Nanobody mutations at the surface of a DUF4325 protein

The surface this nanobody covers, on a bacterial DUF4325 domain-containing protein, spans helices, strands and the loops between them. Leucines, a valine and a proline offer nonpolar contact, while lysines, glutamates and an aspartate supply charges of both signs.

Target sequence: MRIELKKFGNNLSSRPAGKEAYLSARAYILPKDKNEKVEIDFTGVDVLTPSWADEFLTPIKKEFGDNLVLLPSNNVTIKSTLEFLEEIK

Starting nanobody: EVQLVESGGGVVQPGGSLRLSCAASGFTFSKNRMSWVRQAPGKGPEWVSSILWDGSTKLYADSVKGRFTISRDNSKNTLYLQMNSLRPEDTALYYCAKESGYFLLMDYSSQGTLVTVSS

Here is the predicted structure of the unmutated complex.
């Protein structure tokens, strides 16, 4: 399963928007089999904030564990947010 | 500094085979989960395969399952990808990556090794 984050917008900011995106993904996108791979594609996303990323990525990591795959990005803002989220966990 | 150097790419015909290698340095290879990622021209990156530090668990994308085999030699700090039954859609730049942390963030080289499958 590949999730293109740009489908939620190119500016992914605010905690409420991140939570709404997660709930939508849980209802309509995420596989019910937690052993299935879930790939996150950051292509086309200009801004990703820590609050949005925490509301979207953290619950998916809890549900899918090591089956969550964050695909690499050359966007420095995205890399910084992911590194920050890694440090606070 | 993490350094990953891929090799073994080339041009092959459909149905052919290639073996990719990734020489690793700058970190304790035997304690890190490793992966292969590919990027076709004009497309976003695609995860291909991952392997646990001791080789005990190997994971594959559905698109390559049964055709590709990931392996590692911890005594040589080297990661491998055996690619069989190659198809034109496997044409891509292939990168190896070190995975670390809670989210398994990927650290990879900018160079990669090019695989072209065409008749």
């Amino acid at each position: 399963m590949r999730i293109e984050l740009k489908k939620f917008g190119n500016n992914l900011s605010s905690r409420p928007a991140g939570k709404e995106a997660y709930l939508s993904a849980r209802a309509y996108i995420l596989p019910k089999d937690k052993n299935e791979k879930v790939e996150i594609d950051f292509t086309g996303v200009d801004v990703l904030t820590p609050s949005w990323a925490d509301e979207f990525l953290t619950p998916i990591k809890k549900e899918f564990g090591d089956n969550l795959v964050l695909l690499p990005s050359n966007n420095v803002t995205i890399k910084s947010t992911l590194e920050f989220l890694e440090e606070i966990k | 500094e993490v350094q990953l150097v891929e090799s073994g790419g080339g041009v092959v015909q459909p149905g052919g085979s290639l073996r990719l290698s990734c020489a690793a340095s700058g970190f304790t290879f035997s304690k890190n989960r490793m992966s292969w990622v590919r990027q076709a021209p004009g497309k976003g990156p695609e995860w291909v395969s991952s392997i646990l530090w001791d080789g005990s668990t190997k994971l594959y994308a559905d698109s390559v399952k049964g055709r590709f085999t990931i392996s590692r030699d911890n005594s040589k700090n080297t990661l491998y990808l055996q690619m069989n039954s190659l198809r034109p859609e496997d044409t891509a730049l292939y990168y190896c990556a070190k995975e670390s942390g809670y989210f398994l963030l990927m650290d990879y080289s900018s160079q990669g090794t090019l695989v072209t499958v065409s008749s």

Nothing here comes from an experiment: structures and effects on binding are all computed. Numbering is sequential along each chain and follows no antibody scheme.

At the start, binder residues Y102 to L105, in the third antigen-binding loop, meet the target's helices and its D66. Binder W47 and L59 lie against target K37, while binder V37, P45 and Y108 gather around target P72. Every mutation is in the binder, and each mutant is made from and compared with the best design so far, called the parent sequence.

1. Problem: What happens with L to I at position 59 and F to M at position 103? Solution: The mutant ranks far worse and has no reliable pose. In the parent sequence, L59 touches target K37, and F103 nestles among target L57, K61, L70 and L85. Flexible methionine may fill that space less well than a ring, though either mutation could be responsible.

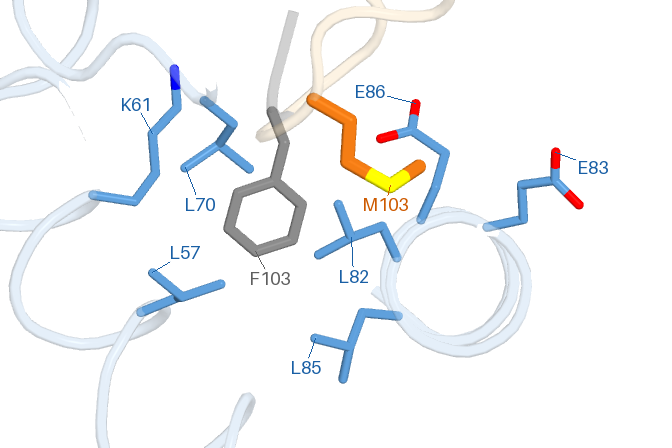
F to M at position 103 near target L57, L70 and L85, with the old side chain gray, the new one orange and target residues blue. These views use one predicted model apiece and draw its polar contacts as dashes; the text follows the consensus of the predictions, so the two can differ.

2. Problem: How do L to I at position 104 and Y to M at position 108 fare? Solution: They rank far worse, leaving the binder's placement uncertain. Binder L104 rests on target D66, while Y108 lies against target P72 and hydrogen-bonds to N74. Methionine lacks the ring and hydroxyl that plausibly suit those last partners.

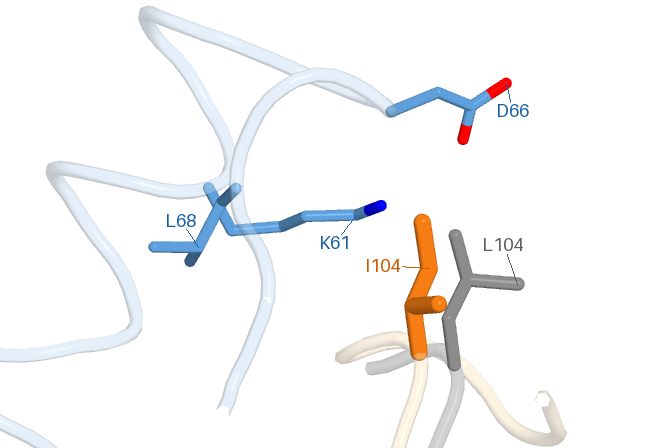
L to I at position 104, beside target K61, D66 and L68.

3. Problem: What follows from R to K at position 33 and Y to D at position 102? Solution: This pair ranks far worse, and its contacts cannot be trusted. Beforehand, binder R33 forms a salt bridge with target D66, and Y102 leans on target K61 and K89. Aspartate complements those lysines in charge but probably covers little of their long hydrocarbon stems.

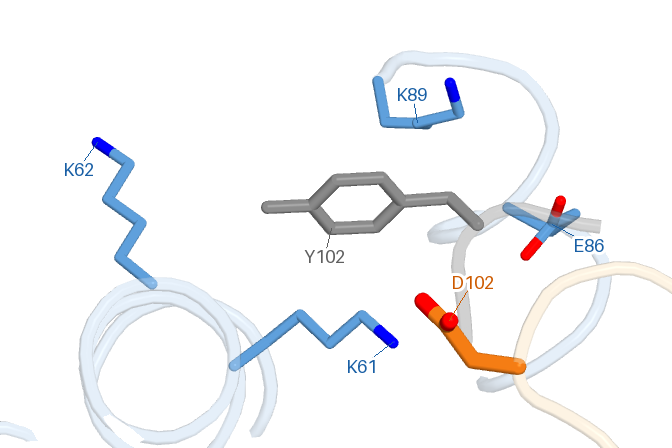
Y to D at position 102, overlaid on the parent pose near target K61 and K89.

4. Problem: Where do L to D at position 59 and M to L at position 106 leave the design? Solution: It ranks worse. Binder D59 keeps leucine's contact with target K37 and adds a salt bridge, and L106 settles against target V69 and P72, which methionine only grazes. Binder W47 gains a backbone hydrogen bond to target E39, but Y108 loses its bond to target N74. These mostly favorable-looking changes do not explain the decline, and neither mutation is kept.

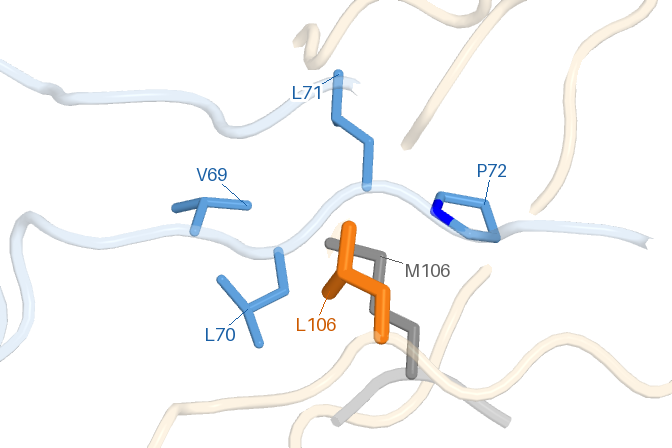
M to L at position 106, alongside target V69 through P72.

5. Problem: What about Y to H at position 102 with Y to S at position 108? Solution: The ranking is far worse, with no dependable complex predicted. The binder's Y102 covers target K61 and K89, and its Y108 covers target P72. Both replacements are smaller, so lost packing is a reasonable guess.

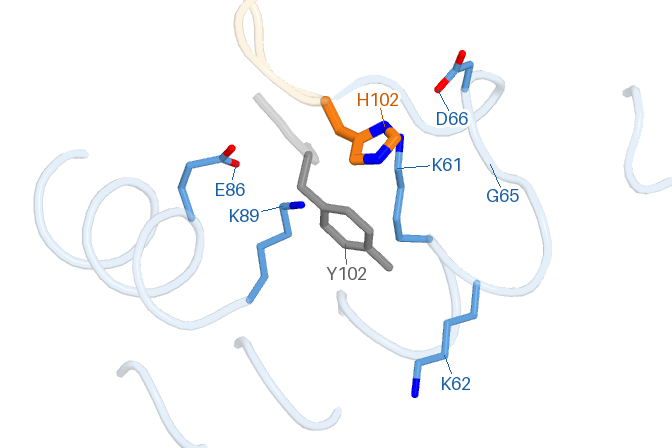
Y to H at position 102, placed on the parent pose by target K61, E86 and K89.

6. Problem: What is the effect of F to W at position 103 and M to Y at position 106? Solution: Together they rank far worse, and the pose becomes doubtful. Binder F103 already fits among target leucines, whereas M106 merely brushes target V69, L70 and P72. Added bulk could crowd either site, since light contact need not mean spare room.

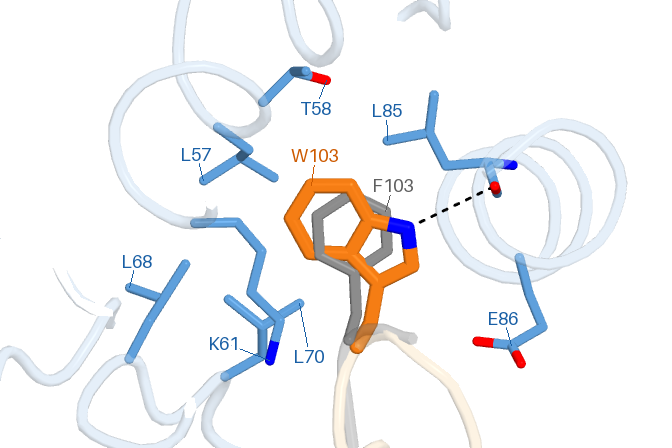
F to W at position 103, among target L57, K61, L70 and L85.

7. Problem: How does F to Y at position 103 combine with M to W at position 106? Solution: This mutant also ranks far worse and cannot be placed with confidence. Tyrosine would bring a hydroxyl toward target L57, L70 and L85, where it may lack a partner. Tryptophan might also be too large beside target V69 and P72.

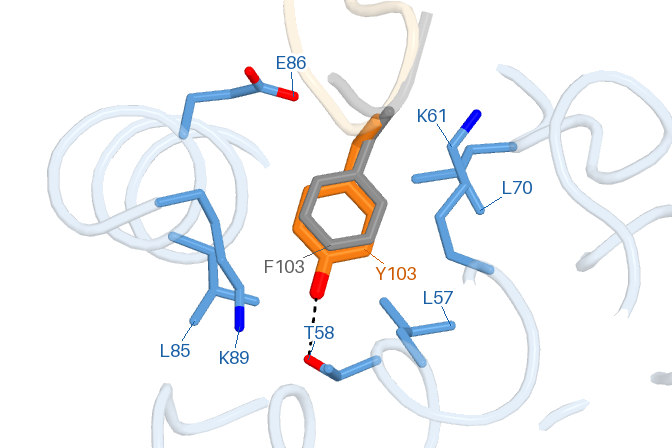
F to Y at position 103, with target L57, T58, L70 and L85.

8. Problem: What comes of F to M at position 103 and Y to I at position 108? Solution: The result ranks far worse, without a credible binding arrangement. It gives up the rings that meet the target's leucine patch and P72. Both replacements are nonpolar, which suggests that hydrophobicity alone is insufficient at one or both sites.

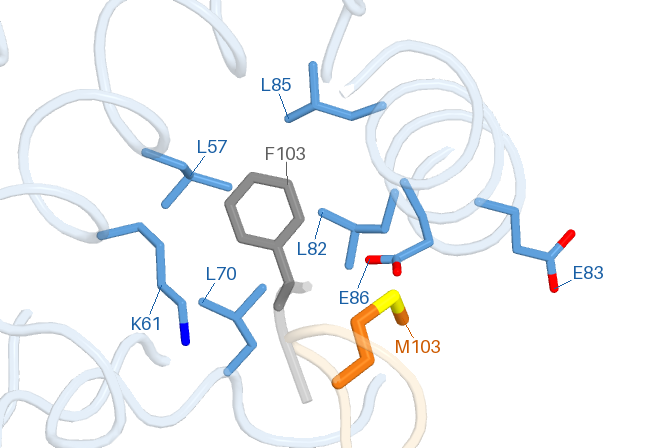
F to M at position 103, superimposed on the parent pose near target L57, L70 and L85.

9. Problem: How does the design respond to G to N at position 101 and L to R at position 105? Solution: It ranks far worse, and its interface is unresolved. In the parent sequence, G101 skims target E86, and L105 touches target L82 and E86. Arginine seems chemically suited to a neighboring glutamate, so suspicion falls on losing glycine, which permits unusual backbone turns. This pair alone cannot establish that.

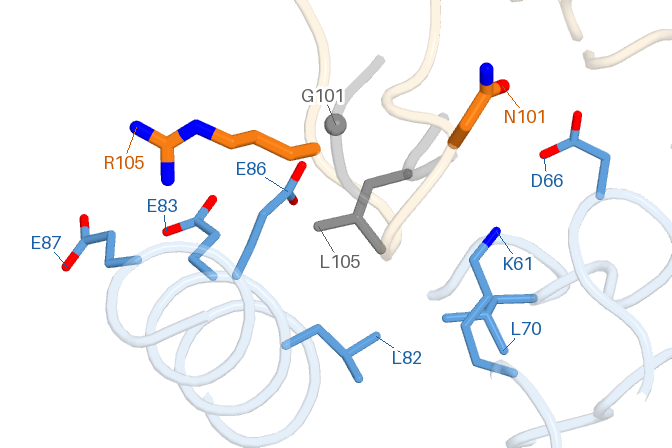
L to R at position 105 and G to N at position 101, near target L82, E83 and E86.

10. Problem: What do L to Q at position 104 and M to Y at position 106 do? Solution: They rank far worse and yield no trustworthy pose. Glutamine makes the residue lying on target D66 polar, and tyrosine enlarges the one near target V69 and P72. Lost nonpolar surface or crowding could each contribute.

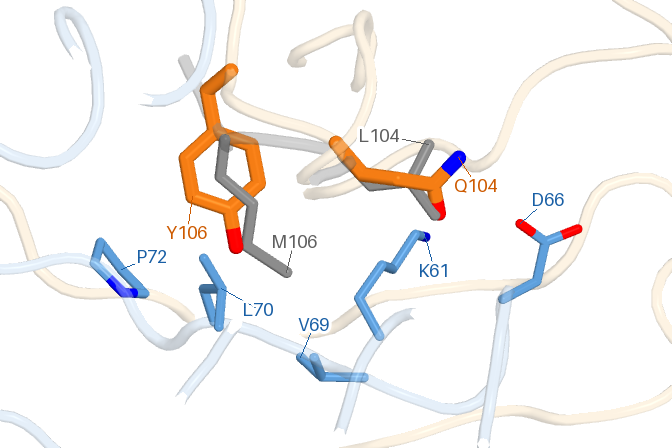
L to Q at position 104 and M to Y at position 106, by target D66, V69 and P72.

11. Problem: Where does Y to L at position 102 with F to I at position 103 rank? Solution: Far worse than the parent sequence, with the new contacts unknown. The original rings lie against target K61 and, respectively, K89 and the leucine patch. Smaller, branched side chains may fail to reproduce their reach and flat faces.

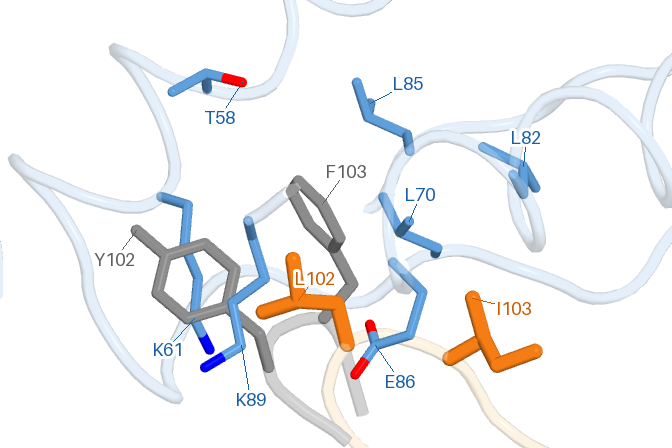
Y to L at position 102 and F to I at position 103, set on the parent pose near target K61, L70 and K89.

12. Problem: And Y to W at position 102 with F to V at position 103? Solution: Again the mutant ranks far worse, lacking a well-defined complex. Valine is probably too short to reach target L57 and L70 as phenylalanine does. Whether tryptophan suits target K61 and K89 cannot be judged separately.

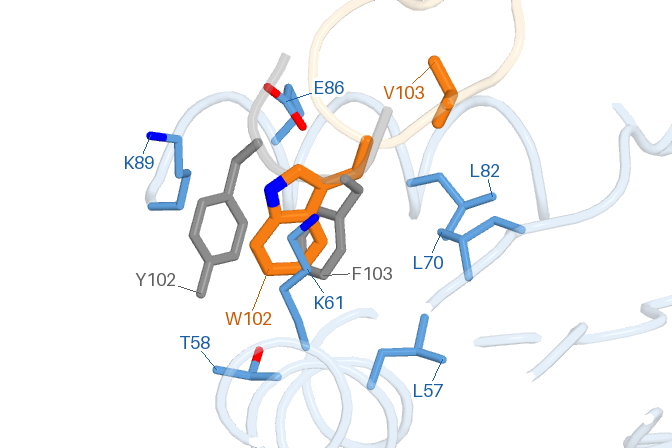
Y to W at position 102 and F to V at position 103, overlaid on the parent pose by target L57, K61, L70 and K89.

13. Problem: What results from Y to R at position 102 and Y to Q at position 108? Solution: The pair ranks far worse, and no convincing placement emerges. Arginine would put positive charge where tyrosine meets target K61 and K89, possibly causing repulsion. Glutamine can form hydrogen bonds but offers target P72 no ring.

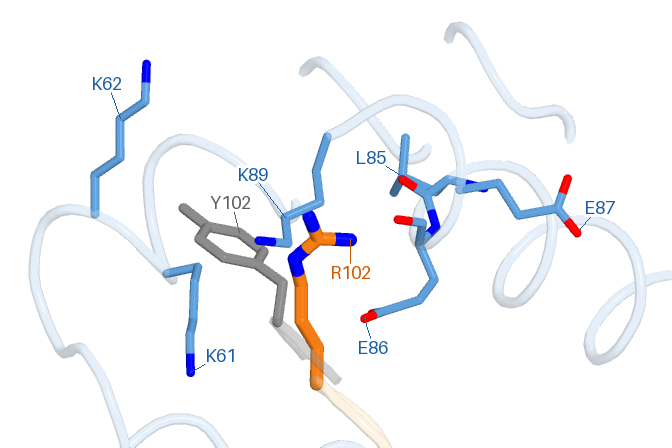
Y to R at position 102, drawn on the parent pose with target K61, E86 and K89.

14. Problem: How do Y to F at position 102 and F to M at position 103 compare with the parent sequence? Solution: Though conservative, they rank far worse, with an uncertain pose. Position 102 retains a ring for target K61 and K89, while 103 loses its ring at the leucine patch. Methionine there recurs in poorly ranked mutants, which is suggestive, but it always has a companion mutation.

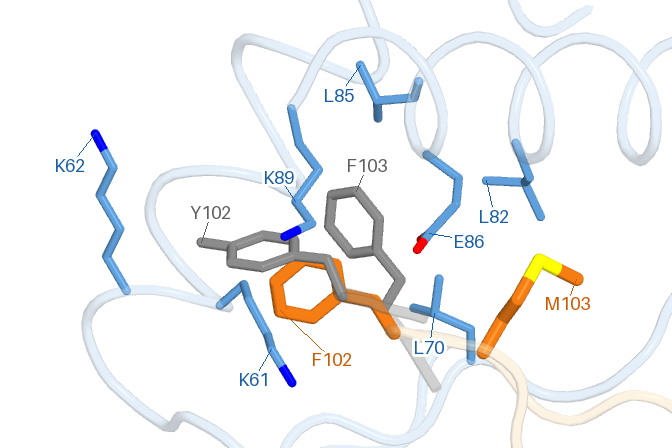
Y to F at position 102 and F to M at position 103, on the parent pose beside target K61, L85 and K89.

15. Problem: What should we expect from F to W at position 103 and L to P at position 105? Solution: This combination ranks far worse and gives no reliable interface. Tryptophan may overfill phenylalanine's place among the target leucines. Proline removes the leucine touching target L82 and E86 and could distort the binder loop by restricting its backbone.

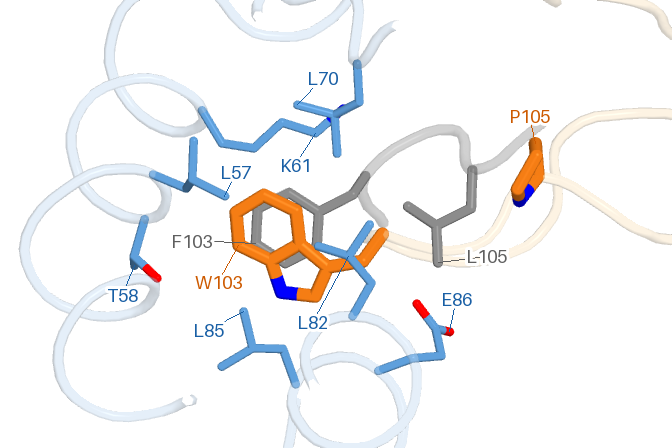
F to W at position 103 and L to P at position 105, near target L57, L70, L82 and E86.

16. Problem: How do G to Y at position 101 and L to G at position 105 turn out? Solution: They rank far worse, with the binder's position unsettled, so the starting design remains the parent sequence. A large ring replaces the glycine near target E86, and the side chain meeting target L82 disappears. Both loop shape and packing may suffer.

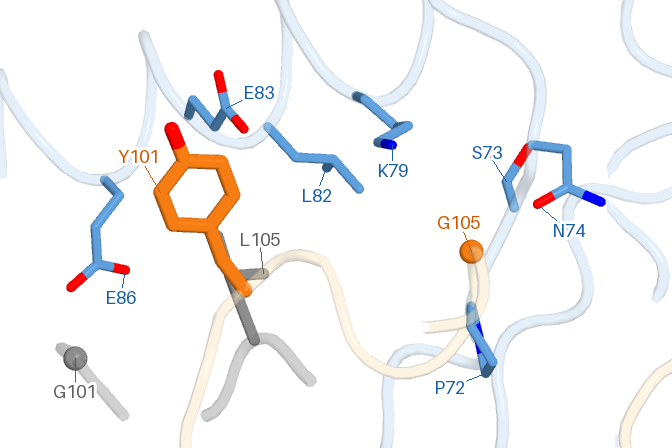
G to Y at position 101 and L to G at position 105, mapped onto the parent pose near target L82, E83 and E86.

17. Problem: What happens with W to H at position 53 and L to F at position 104? Solution: The mutant ranks better and becomes the parent sequence. Neither residue at 53 contacts the target steadily, and F104 rests on target D66 as leucine does, perhaps with broader coverage. Binder R33 trades its salt bridge with target D66 for a hydrogen bond to that residue's backbone. Binder P45 and W47 gain contact with target N74 and L71, respectively, while hydrogen bonds from P45 to target R2 and from Y108 to target N74 vanish. The interface appears to resettle, but the contacts cannot say which mutation helps.

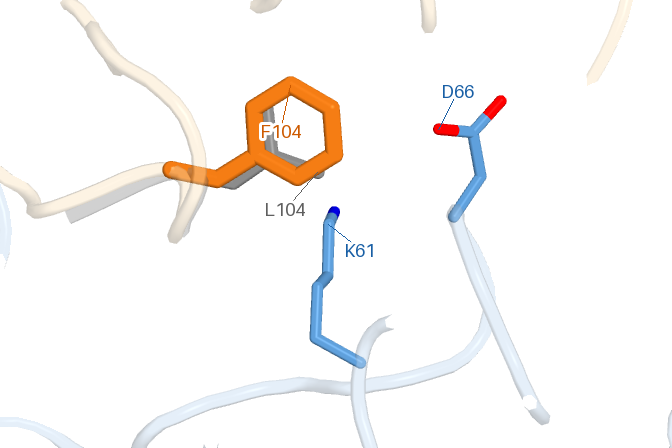
L to F at position 104, next to target K61 and D66.

18. Problem: What follows from L to R at position 52 and L to R at position 105? Solution: This pair ranks better, and both mutations join the parent sequence. Binder R52 keeps leucine's contact with target D66 and adds a salt bridge. Where L105 lies against target L82, E83 and E86, R105 touches E83 and forms salt bridges with E83 and E86. Elsewhere, binder R33 gains a hydrogen bond to the target's L68 backbone, and binder L59 and F104 reach target N67 and K61, respectively. Binder Y102 and F103 lose their backbone hydrogen bonds to target E86. Matching the acidic surface plausibly outweighs that loss, although neither arginine is tested alone.

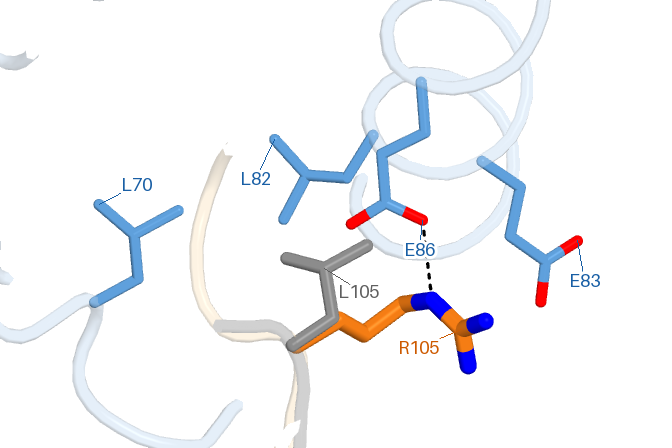
L to R at position 105, with target L82, E83 and E86.

19. Problem: How do G to T at position 101 and F to L at position 103 fare? Solution: They rank far worse, with no dependable pose, and are not kept. In this parent sequence, G101 hardly reaches target E86, while F103 contacts target L57, T58, K61, L70, L85 and K89. Leucine may underfill that site, and threonine may strain the loop.

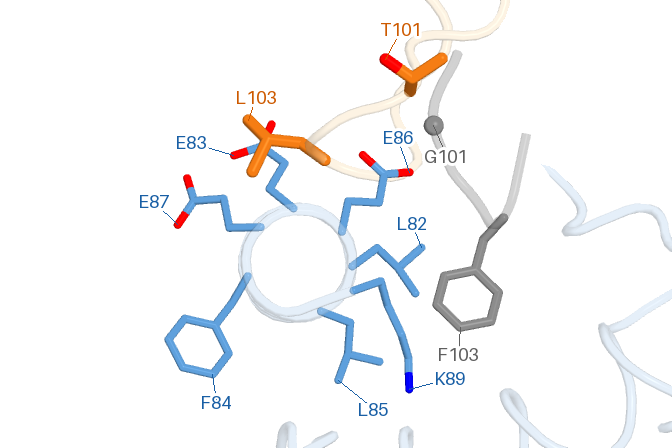
G to T at position 101 and F to L at position 103, overlaid on the parent pose near target L85, E86 and K89.

The best design is mutant 18, which ranks far better than the start and has a confidently predicted interface. It carries L to R at position 52, W to H at position 53, L to F at position 104 and L to R at position 105.

Final sequence: EVQLVESGGGVVQPGGSLRLSCAASGFTFSKNRMSWVRQAPGKGPEWVSSIRHDGSTKLYADSVKGRFTISRDNSKNTLYLQMNSLRPEDTALYYCAKESGYFFRMDYSSQGTLVTVSS

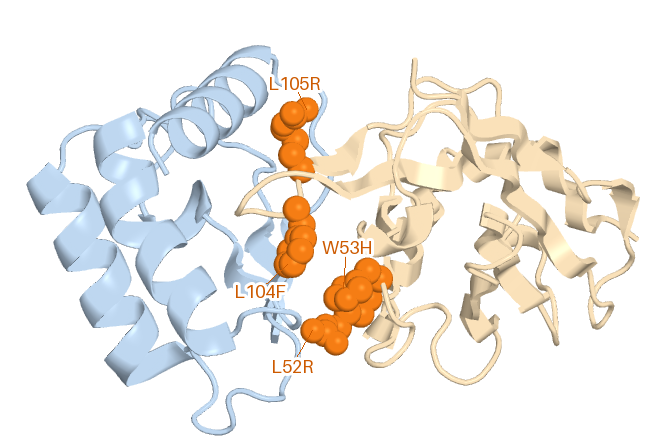
The whole final complex, with the target pale blue, the binder pale orange and side chains that differ from the start as orange spheres.

What, then, does this target want from a binder? The predictions favor an aromatic center: binder F103 in the patch formed by target L57, L70 and L85, Y102 along target K61 and K89, and F104 over target K61 and D66. Around it they favor arginines facing acidic residues, with R52 at target D66 and R105 at target E83 and E86. Binder R33 hydrogen-bonds to the target backbone, W47, P45 and Y108 cover the region around target P72, and binder L59, Y60 and D62 engage target K37.

Because the mutations come in pairs, lessons about single positions remain inferences. Still, the predictions favor keeping glycine at 101, phenylalanine at 103 and tyrosine at 102 and 108, and avoiding large rings at 106. An added salt bridge does not guarantee stronger predicted binding, as the mutant with aspartate at 59 shows. The best-ranked design places its complementary charges around an intact aromatic core.